Reshaping a nanobody against an ABM domain-containing protein

A glutamate stands out from one helix of our target, an ABM domain-containing protein, with an arginine almost a turn away. Around this pair of opposite charges lie small alanines, a polar loop and a neighbouring helical stretch. Our binder is a nanobody of 114 residues.

Target: MAITINIYYSGTNGGAREFAKEMIASGIVEAIRAEKGNSRYEYFFPMDDEETVLLIDSWTDQEALDKHHASPMMTRITELREKYDLHMKVERYVSDVTDPLTKDAAFIRK

Starting binder: QVQLQESGGGLVQAGGSLRLSCAASGSLSPDYVMGWYRQAPGKQREFVAISTEDRTRYAGSVKGRFTISRDNAKNTVYLQMNSLEPEDTAVYYCNVIDKADQYWGQGTQVTVSA

Numbering runs sequentially along each chain, with no antibody scheme. Nothing here is measured: every structure and outcome is a prediction.

That glutamate is the target's Glu30, and the binder's Phe47 and Ile50 rest against it. The binder's CDR2 loop lies along target residues Glu30 to Asn38, while CDR3 reaches Ser26 and the stretch from Pro72 to Arg76. Each swap changes the binder, and each mutant is compared with the running best, initially the starting sequence.

Arg57, in the binder's CDR2, forms a salt bridge with the target's Glu30 and lies against Ala34 and the like-charged Arg33. Does R57D make a better or a worse binder?

Result: A worse binder, by prediction. The mutant finds no reliable binding position. Aspartate might have suited Arg33, but it probably trades the attraction to Glu30 for repulsion.

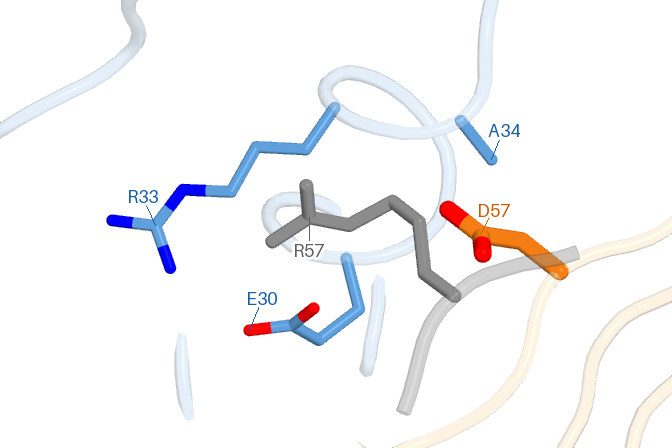
R57D beside target Glu30, Arg33 and Ala34, with the old side chain gray, the new one orange and target residues blue. Dashes in these pictures mark polar contacts in a single prediction; the text follows the consensus of the predictions, so the two can differ.

Gln102, in CDR3, rests on the target's Ser26 and hydrogen bonds to both its backbone and Arg76. Does Q102N leave affinity intact?

Result: Predicted affinity actually rises a great deal, and this mutant becomes the running best. Asn102 keeps only the backbone bond to Ser26, while the binder's Val33 gains contact with target Ala31. An amide shorter by one carbon may let the binder settle more snugly, though the contacts hardly explain so large a gain.

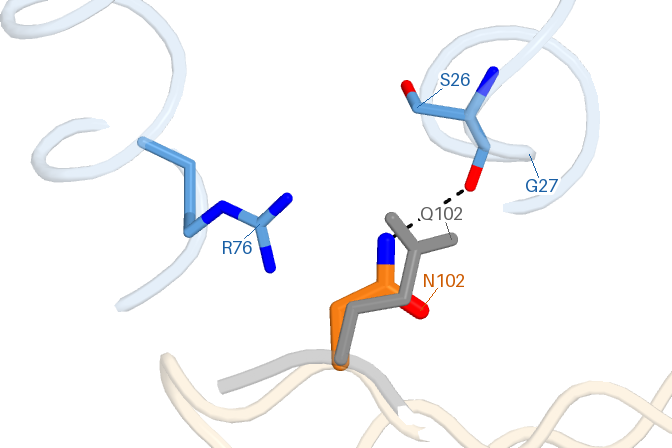
Q102N with target Ser26, Gly27 and Arg76.

Lys99, also in CDR3, leans on the target's Pro72. Suppose we introduce K99Y: what happens to binding?

Result: Predicted binding decreases. Tyr99 still meets Pro72, and aromatic rings often pair well with proline, so the contacts leave the loss unexplained.

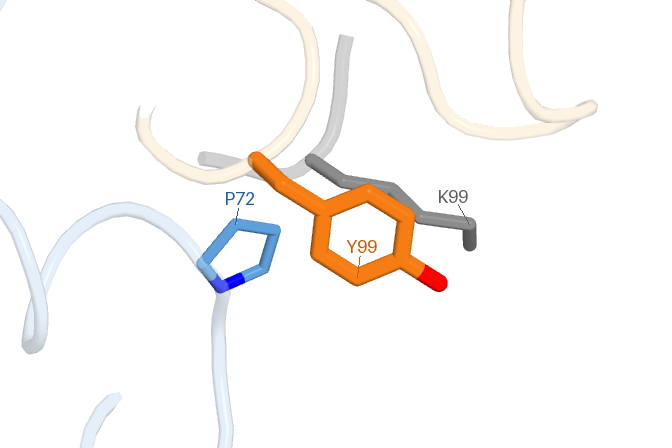
K99Y with target Pro72.

The binder's Asn102 hydrogen bonds to the backbone of target Ser26. Is the interaction likely to be reinforced by N102R?

Result: No, it is likely to be badly undermined. No convincing complex emerges. Arginine is probably too long for a place where asparagine outdoes glutamine, and it would bring positive charge near the target's Arg76.

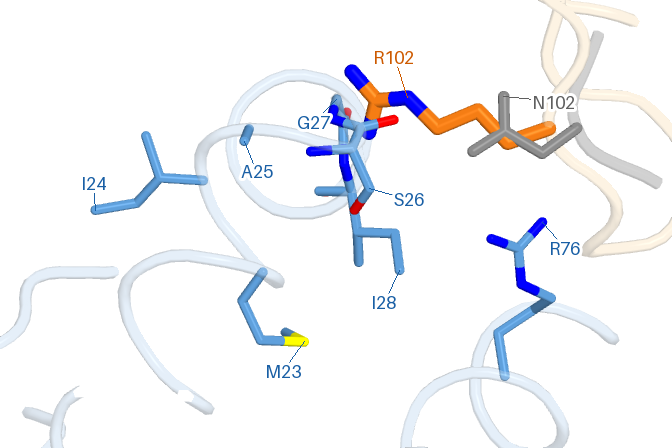
N102R laid onto the earlier design's pose, with target residues Met23 to Ile28 and Arg76.

Ile97, in CDR3, makes a hydrophobic contact with the target's Met73. Any binding benefit from I97M?

Result: No predicted benefit, and no harm. Met97 lies against target Gly27, Ile28 and Ala31 instead, while the binder's Tyr37 loses touch with Gly27. One set of nonpolar contacts seems to replace another, and we keep isoleucine.

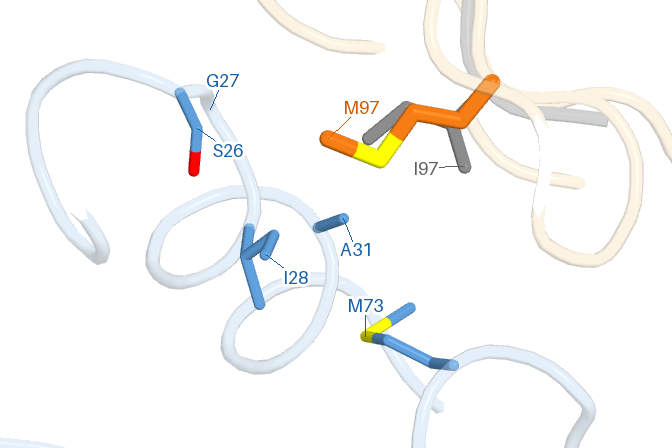
I97M among target Gly27, Ile28, Ala31 and Met73.

Asp54, in CDR2, sits against the target's Lys36. How would you judge D54E: a better binder or a worse one?

Result: Neither; the prediction stays comparable. Glu54 only grazes Lys36. The charge is unchanged and the extra length appears to buy nothing here, so Asp54 stays.

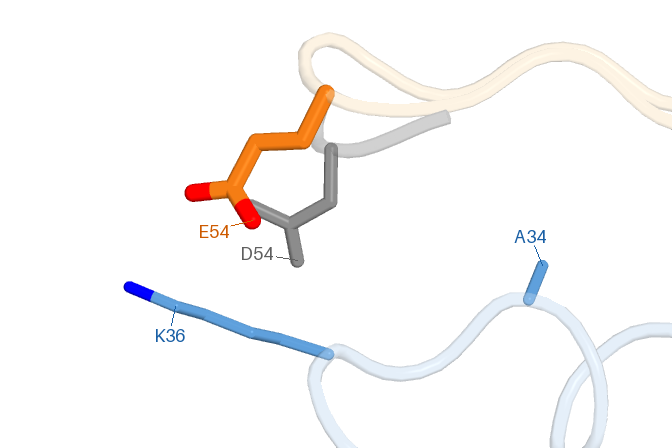
D54E with target Ala34 and Lys36.

Arg55, next along CDR2, rests on the target's Ala34 and hydrogen bonds to the backbone of Glu35 and Asn38. Does affinity survive R55Y?

Result: No, predicted affinity drops. Tyr55 keeps the Ala34 contact but neither hydrogen bond. The binder's Thr52 also loses its hold on Ala34, and its Val33 parts from Ala31. A rigid ring presumably cannot serve the loop's backbone oxygens as arginine's flexible, charged tip does.

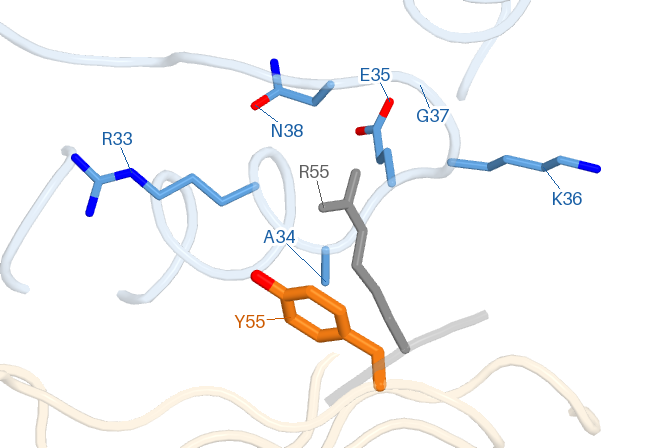
R55Y beside target residues Arg33 to Asn38.

In CDR3, Ile97 touches the target's Met73, Lys99 touches Pro72, and Ala100 just brushes Pro72 and Arg76. What happens to binding if we introduce I97V, K99R and A100D together?

Result: Predicted binding decreases sharply. The mutant has no dependable placement on the target, so there are no new contacts to read. This comparison alone cannot tell us which swap is responsible.

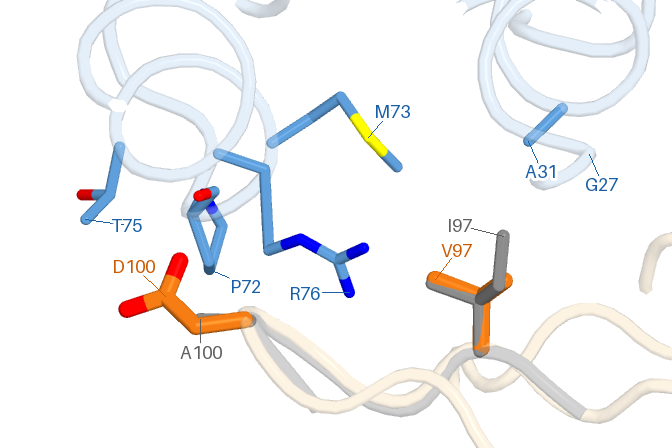
I97V and A100D laid onto the earlier design's pose, with target Gly27, Ala31, Pro72, Met73, Thr75 and Arg76.

Take the binder's Ile97 by itself, still against target Met73. Is I97V likely to reinforce the interaction?

Result: No, it is likely to undermine it severely. Again no credible complex forms, so this swap could account for the triple mutant's loss, leaving the other two unjudged. Valine is just one carbon smaller than isoleucine. Since methionine is tolerated, the position seems to need enough nonpolar reach to meet the target.

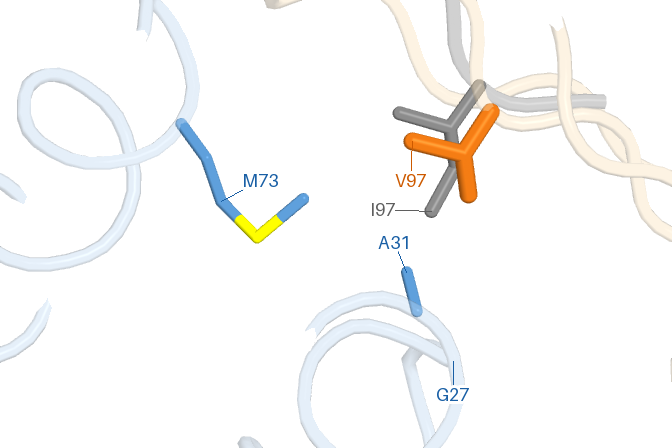
I97V with target Gly27, Ala31 and Met73.

Thr52, in CDR2, lies against the target's Ala34 and hydrogen bonds to its backbone. Is there anything to gain from T52G?

Result: Yes, a predicted benefit, and this mutant becomes the running best. Gly52 scarcely meets Ala34, and the binder's Val33 and Arg55 lose their contacts with Ala31 and Ala34 respectively. But its Glu53 now hydrogen bonds to the backbone of Lys36, and its Asp54 forms a backbone-to-backbone bond with Ala34 and touches Glu35. Removing a side chain probably frees the loop to fit more closely.

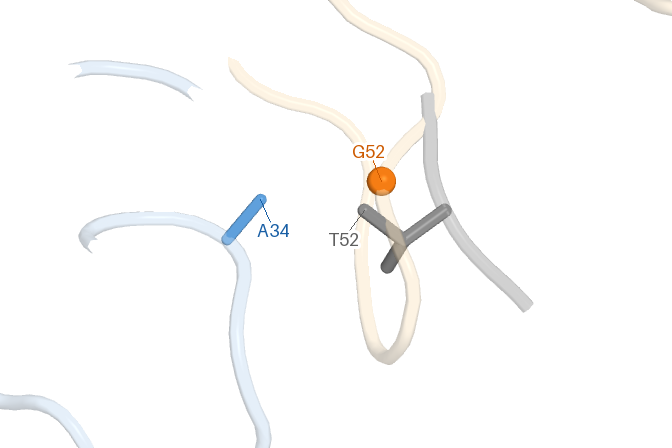
T52G with target Ala34.

The binder's Arg55 now hydrogen bonds to the backbone of target Arg33, Glu35 and Asn38. Would you call R55M a change for better or for worse?

Result: Much worse, in the prediction. Met55 rests on Ala34 but makes none of those bonds, and the contacts just gained by the binder's Glu53 and Asp54 disappear. Methionine offers length and flexibility without a hydrogen-bond donor, which is probably what it is missing here.

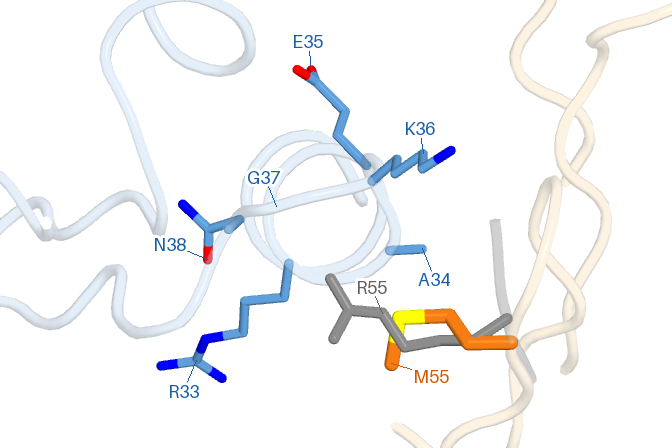
R55M beside target residues Arg33 to Asn38.

Start again from Arg55, bonded to the target backbone at Arg33, Glu35 and Asn38. Does R55K leave affinity intact?

Result: Yes, predicted affinity is about the same, and we retain arginine. Lys55 reproduces those bonds, and both it and the binder's Ile50 touch Ala34. The recent contacts of Glu53 and Asp54 vanish here too, so their loss alone cannot explain the methionine result. What arginine and lysine share, and tyrosine and methionine lack, is a positive tip that appears to suit backbone oxygens at a helix end.

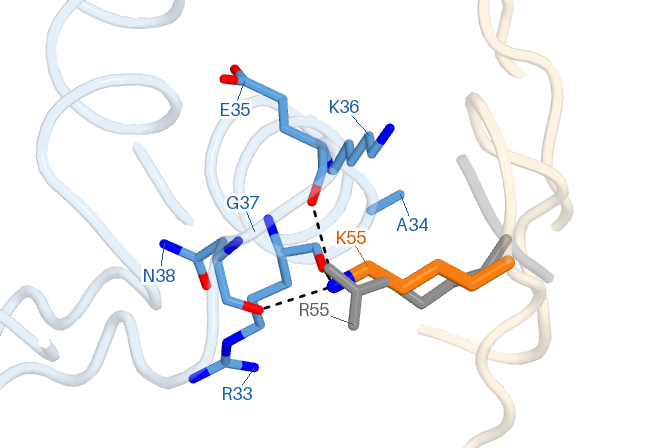
R55K beside target residues Arg33 to Asn38.

The binder's Arg57 pairs with target Glu30, its Lys99 rests on Pro72, and its Asn102 bonds to Ser26. If we introduce R57S, K99R and N102D, where does binding go?

Result: Predicted binding falls steeply, and the binder shifts on the target. Ser57 hydrogen bonds to Glu30, Arg99 comes near the like-charged Lys67, and Asp102 touches Pro72 and forms a salt bridge with Arg76. The binder's CDR1 gains contacts around Ala34 to Lys36, while its framework loses those with Ala25 and Gly27. Giving up the Glu30 salt bridge and the Ser26 bond may matter, but no single swap can be blamed.

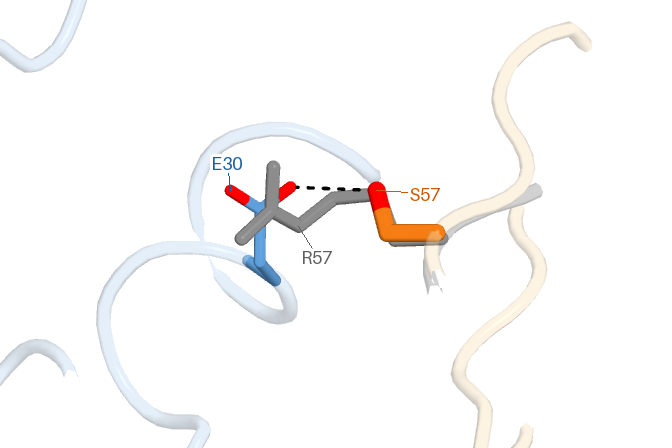
R57S with target Glu30, the old binder laid onto the new pose.

Asp31 in CDR1 and Asp101 in CDR3 have no lasting contact with the target, while Asp54 bonds to the backbone of its Ala34 and touches Glu35 and Lys36. Are D31G, D54E and D101G together likely to reinforce the interaction?

Result: Yes, it is likely reinforced, and all three swaps enter the running best. Glu54 forms a salt bridge with Lys36, Gly31 skims Pro72 and Met73, and Gly101 skims Arg76. The binder's Val33 gains Ala31 and Met73, its Arg55 regains Ala34, and its Glu53 loses the bond to Lys36. The glycines may let the loops draw closer. D54E alone was neutral in an earlier background, however, and we cannot divide the credit.

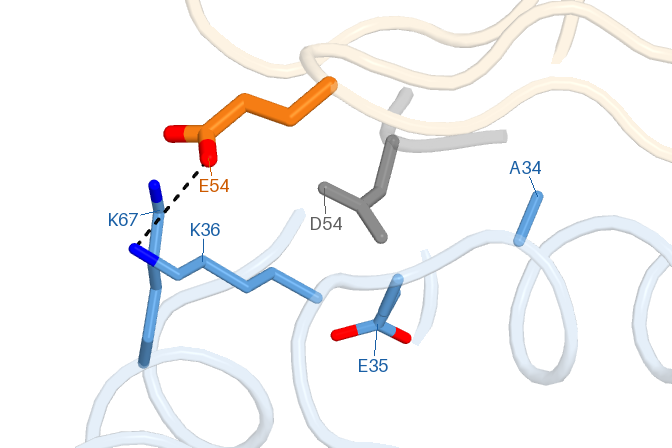
D54E with target Ala34, Glu35, Lys36 and Lys67.

The binder's Gly101 makes only glancing contact with target Arg76. Any benefit from G101V?

Result: None; it is a large predicted liability. Val101 finds no stable partner. The binder's Val33 leaves Met73, its Ile97 leaves Arg76, and its Glu54 loses the salt bridge to Lys36. Such scattered losses suggest that branched valine disturbs a loop shape that glycine permits.

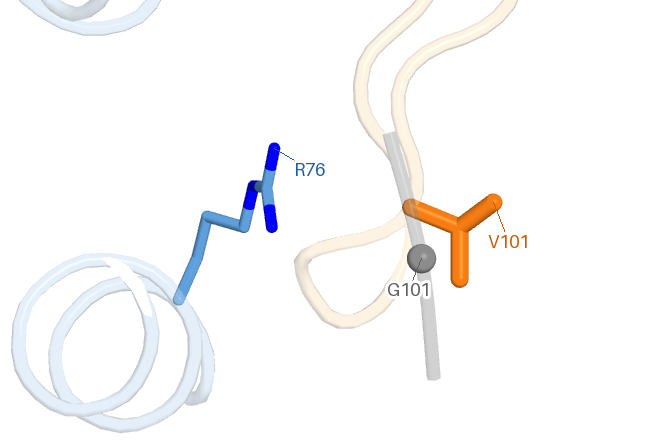
G101V with target Arg76.

The binder's Gly52 lightly touches target Ala34, its Arg57 pairs with Glu30, and its Asn102 bonds to Ser26. Do G52S, R57K and N102D give a better or a worse binder?

Result: A far worse binder, by prediction. Ser52 bonds to the backbone of Ala34, and Asp102 rests on Ser26 and pairs with Arg76. Lys57 lies against Arg33 and Ala34 but misses the Glu30 salt bridge, and Asp102 lacks the Ser26 hydrogen bond. The binder's Glu54 switches from Lys36 to Lys67, which its Glu53 gives up. The new bonds apparently fail to repay these losses, though the swaps cannot be judged separately.

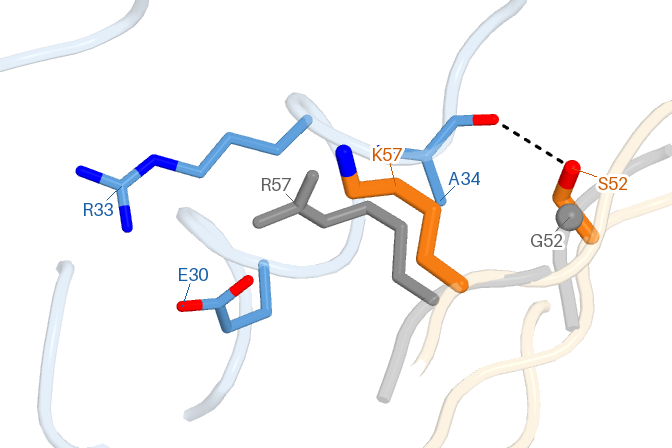
R57K and G52S with target Glu30, Arg33 and Ala34.

The overall best carries D31G, T52G, D54E, D101G and Q102N. It is predicted to bind far better than the start, with a confidently modelled interface.

Final binder: QVQLQESGGGLVQAGGSLRLSCAASGSLSPGYVMGWYRQAPGKQREFVAISGEERTRYAGSVKGRFTISRDNAKNTVYLQMNSLEPEDTAVYYCNVIDKAGNYWGQGTQVTVSA

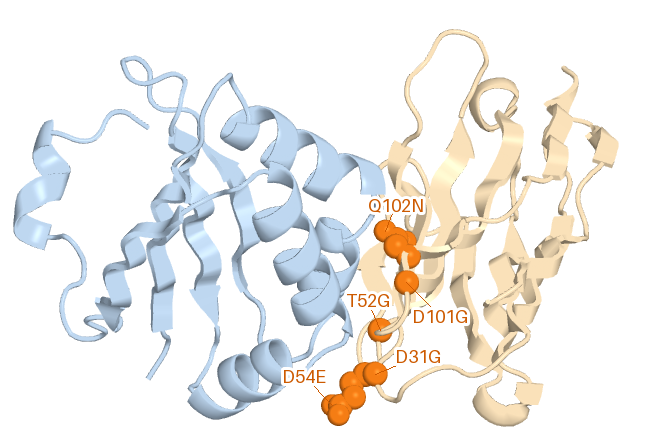
The whole final complex, with the target pale blue, the binder pale orange and side chains that differ from the start as orange spheres.

So what does this target want from a binder? The predictions favor arginine at 57, facing the target's Glu30, and arginine or lysine at 55, bonding to the backbone of Arg33, Glu35 and Asn38. They favor isoleucine or methionine at 97, in the nonpolar patch formed by Gly27, Ile28 and Met73, and the short amide of asparagine at 102, bonding to Ser26.

Around these, the best model has the binder's Glu53 and Glu54 paired with target Lys67 and Lys36, and the backbone of its Asp98 and Lys99 bonded to Arg76. Its Val33, Tyr37, Phe47, Ile50 and Trp104 cover the surface from Ser26 to Ala31. Glycine is favored at 52 and 101, probably for loop shape, while glycine at 31 is supported only as part of a group.

The predictions argue against aspartate at 57, uncharged replacements at 55, valine at 97 or 101, tyrosine at 99 and arginine at 102. They also caution against judging a swap by its own contacts alone: the favored mutants sometimes give up a hydrogen bond, and the disfavored ones sometimes gain a salt bridge.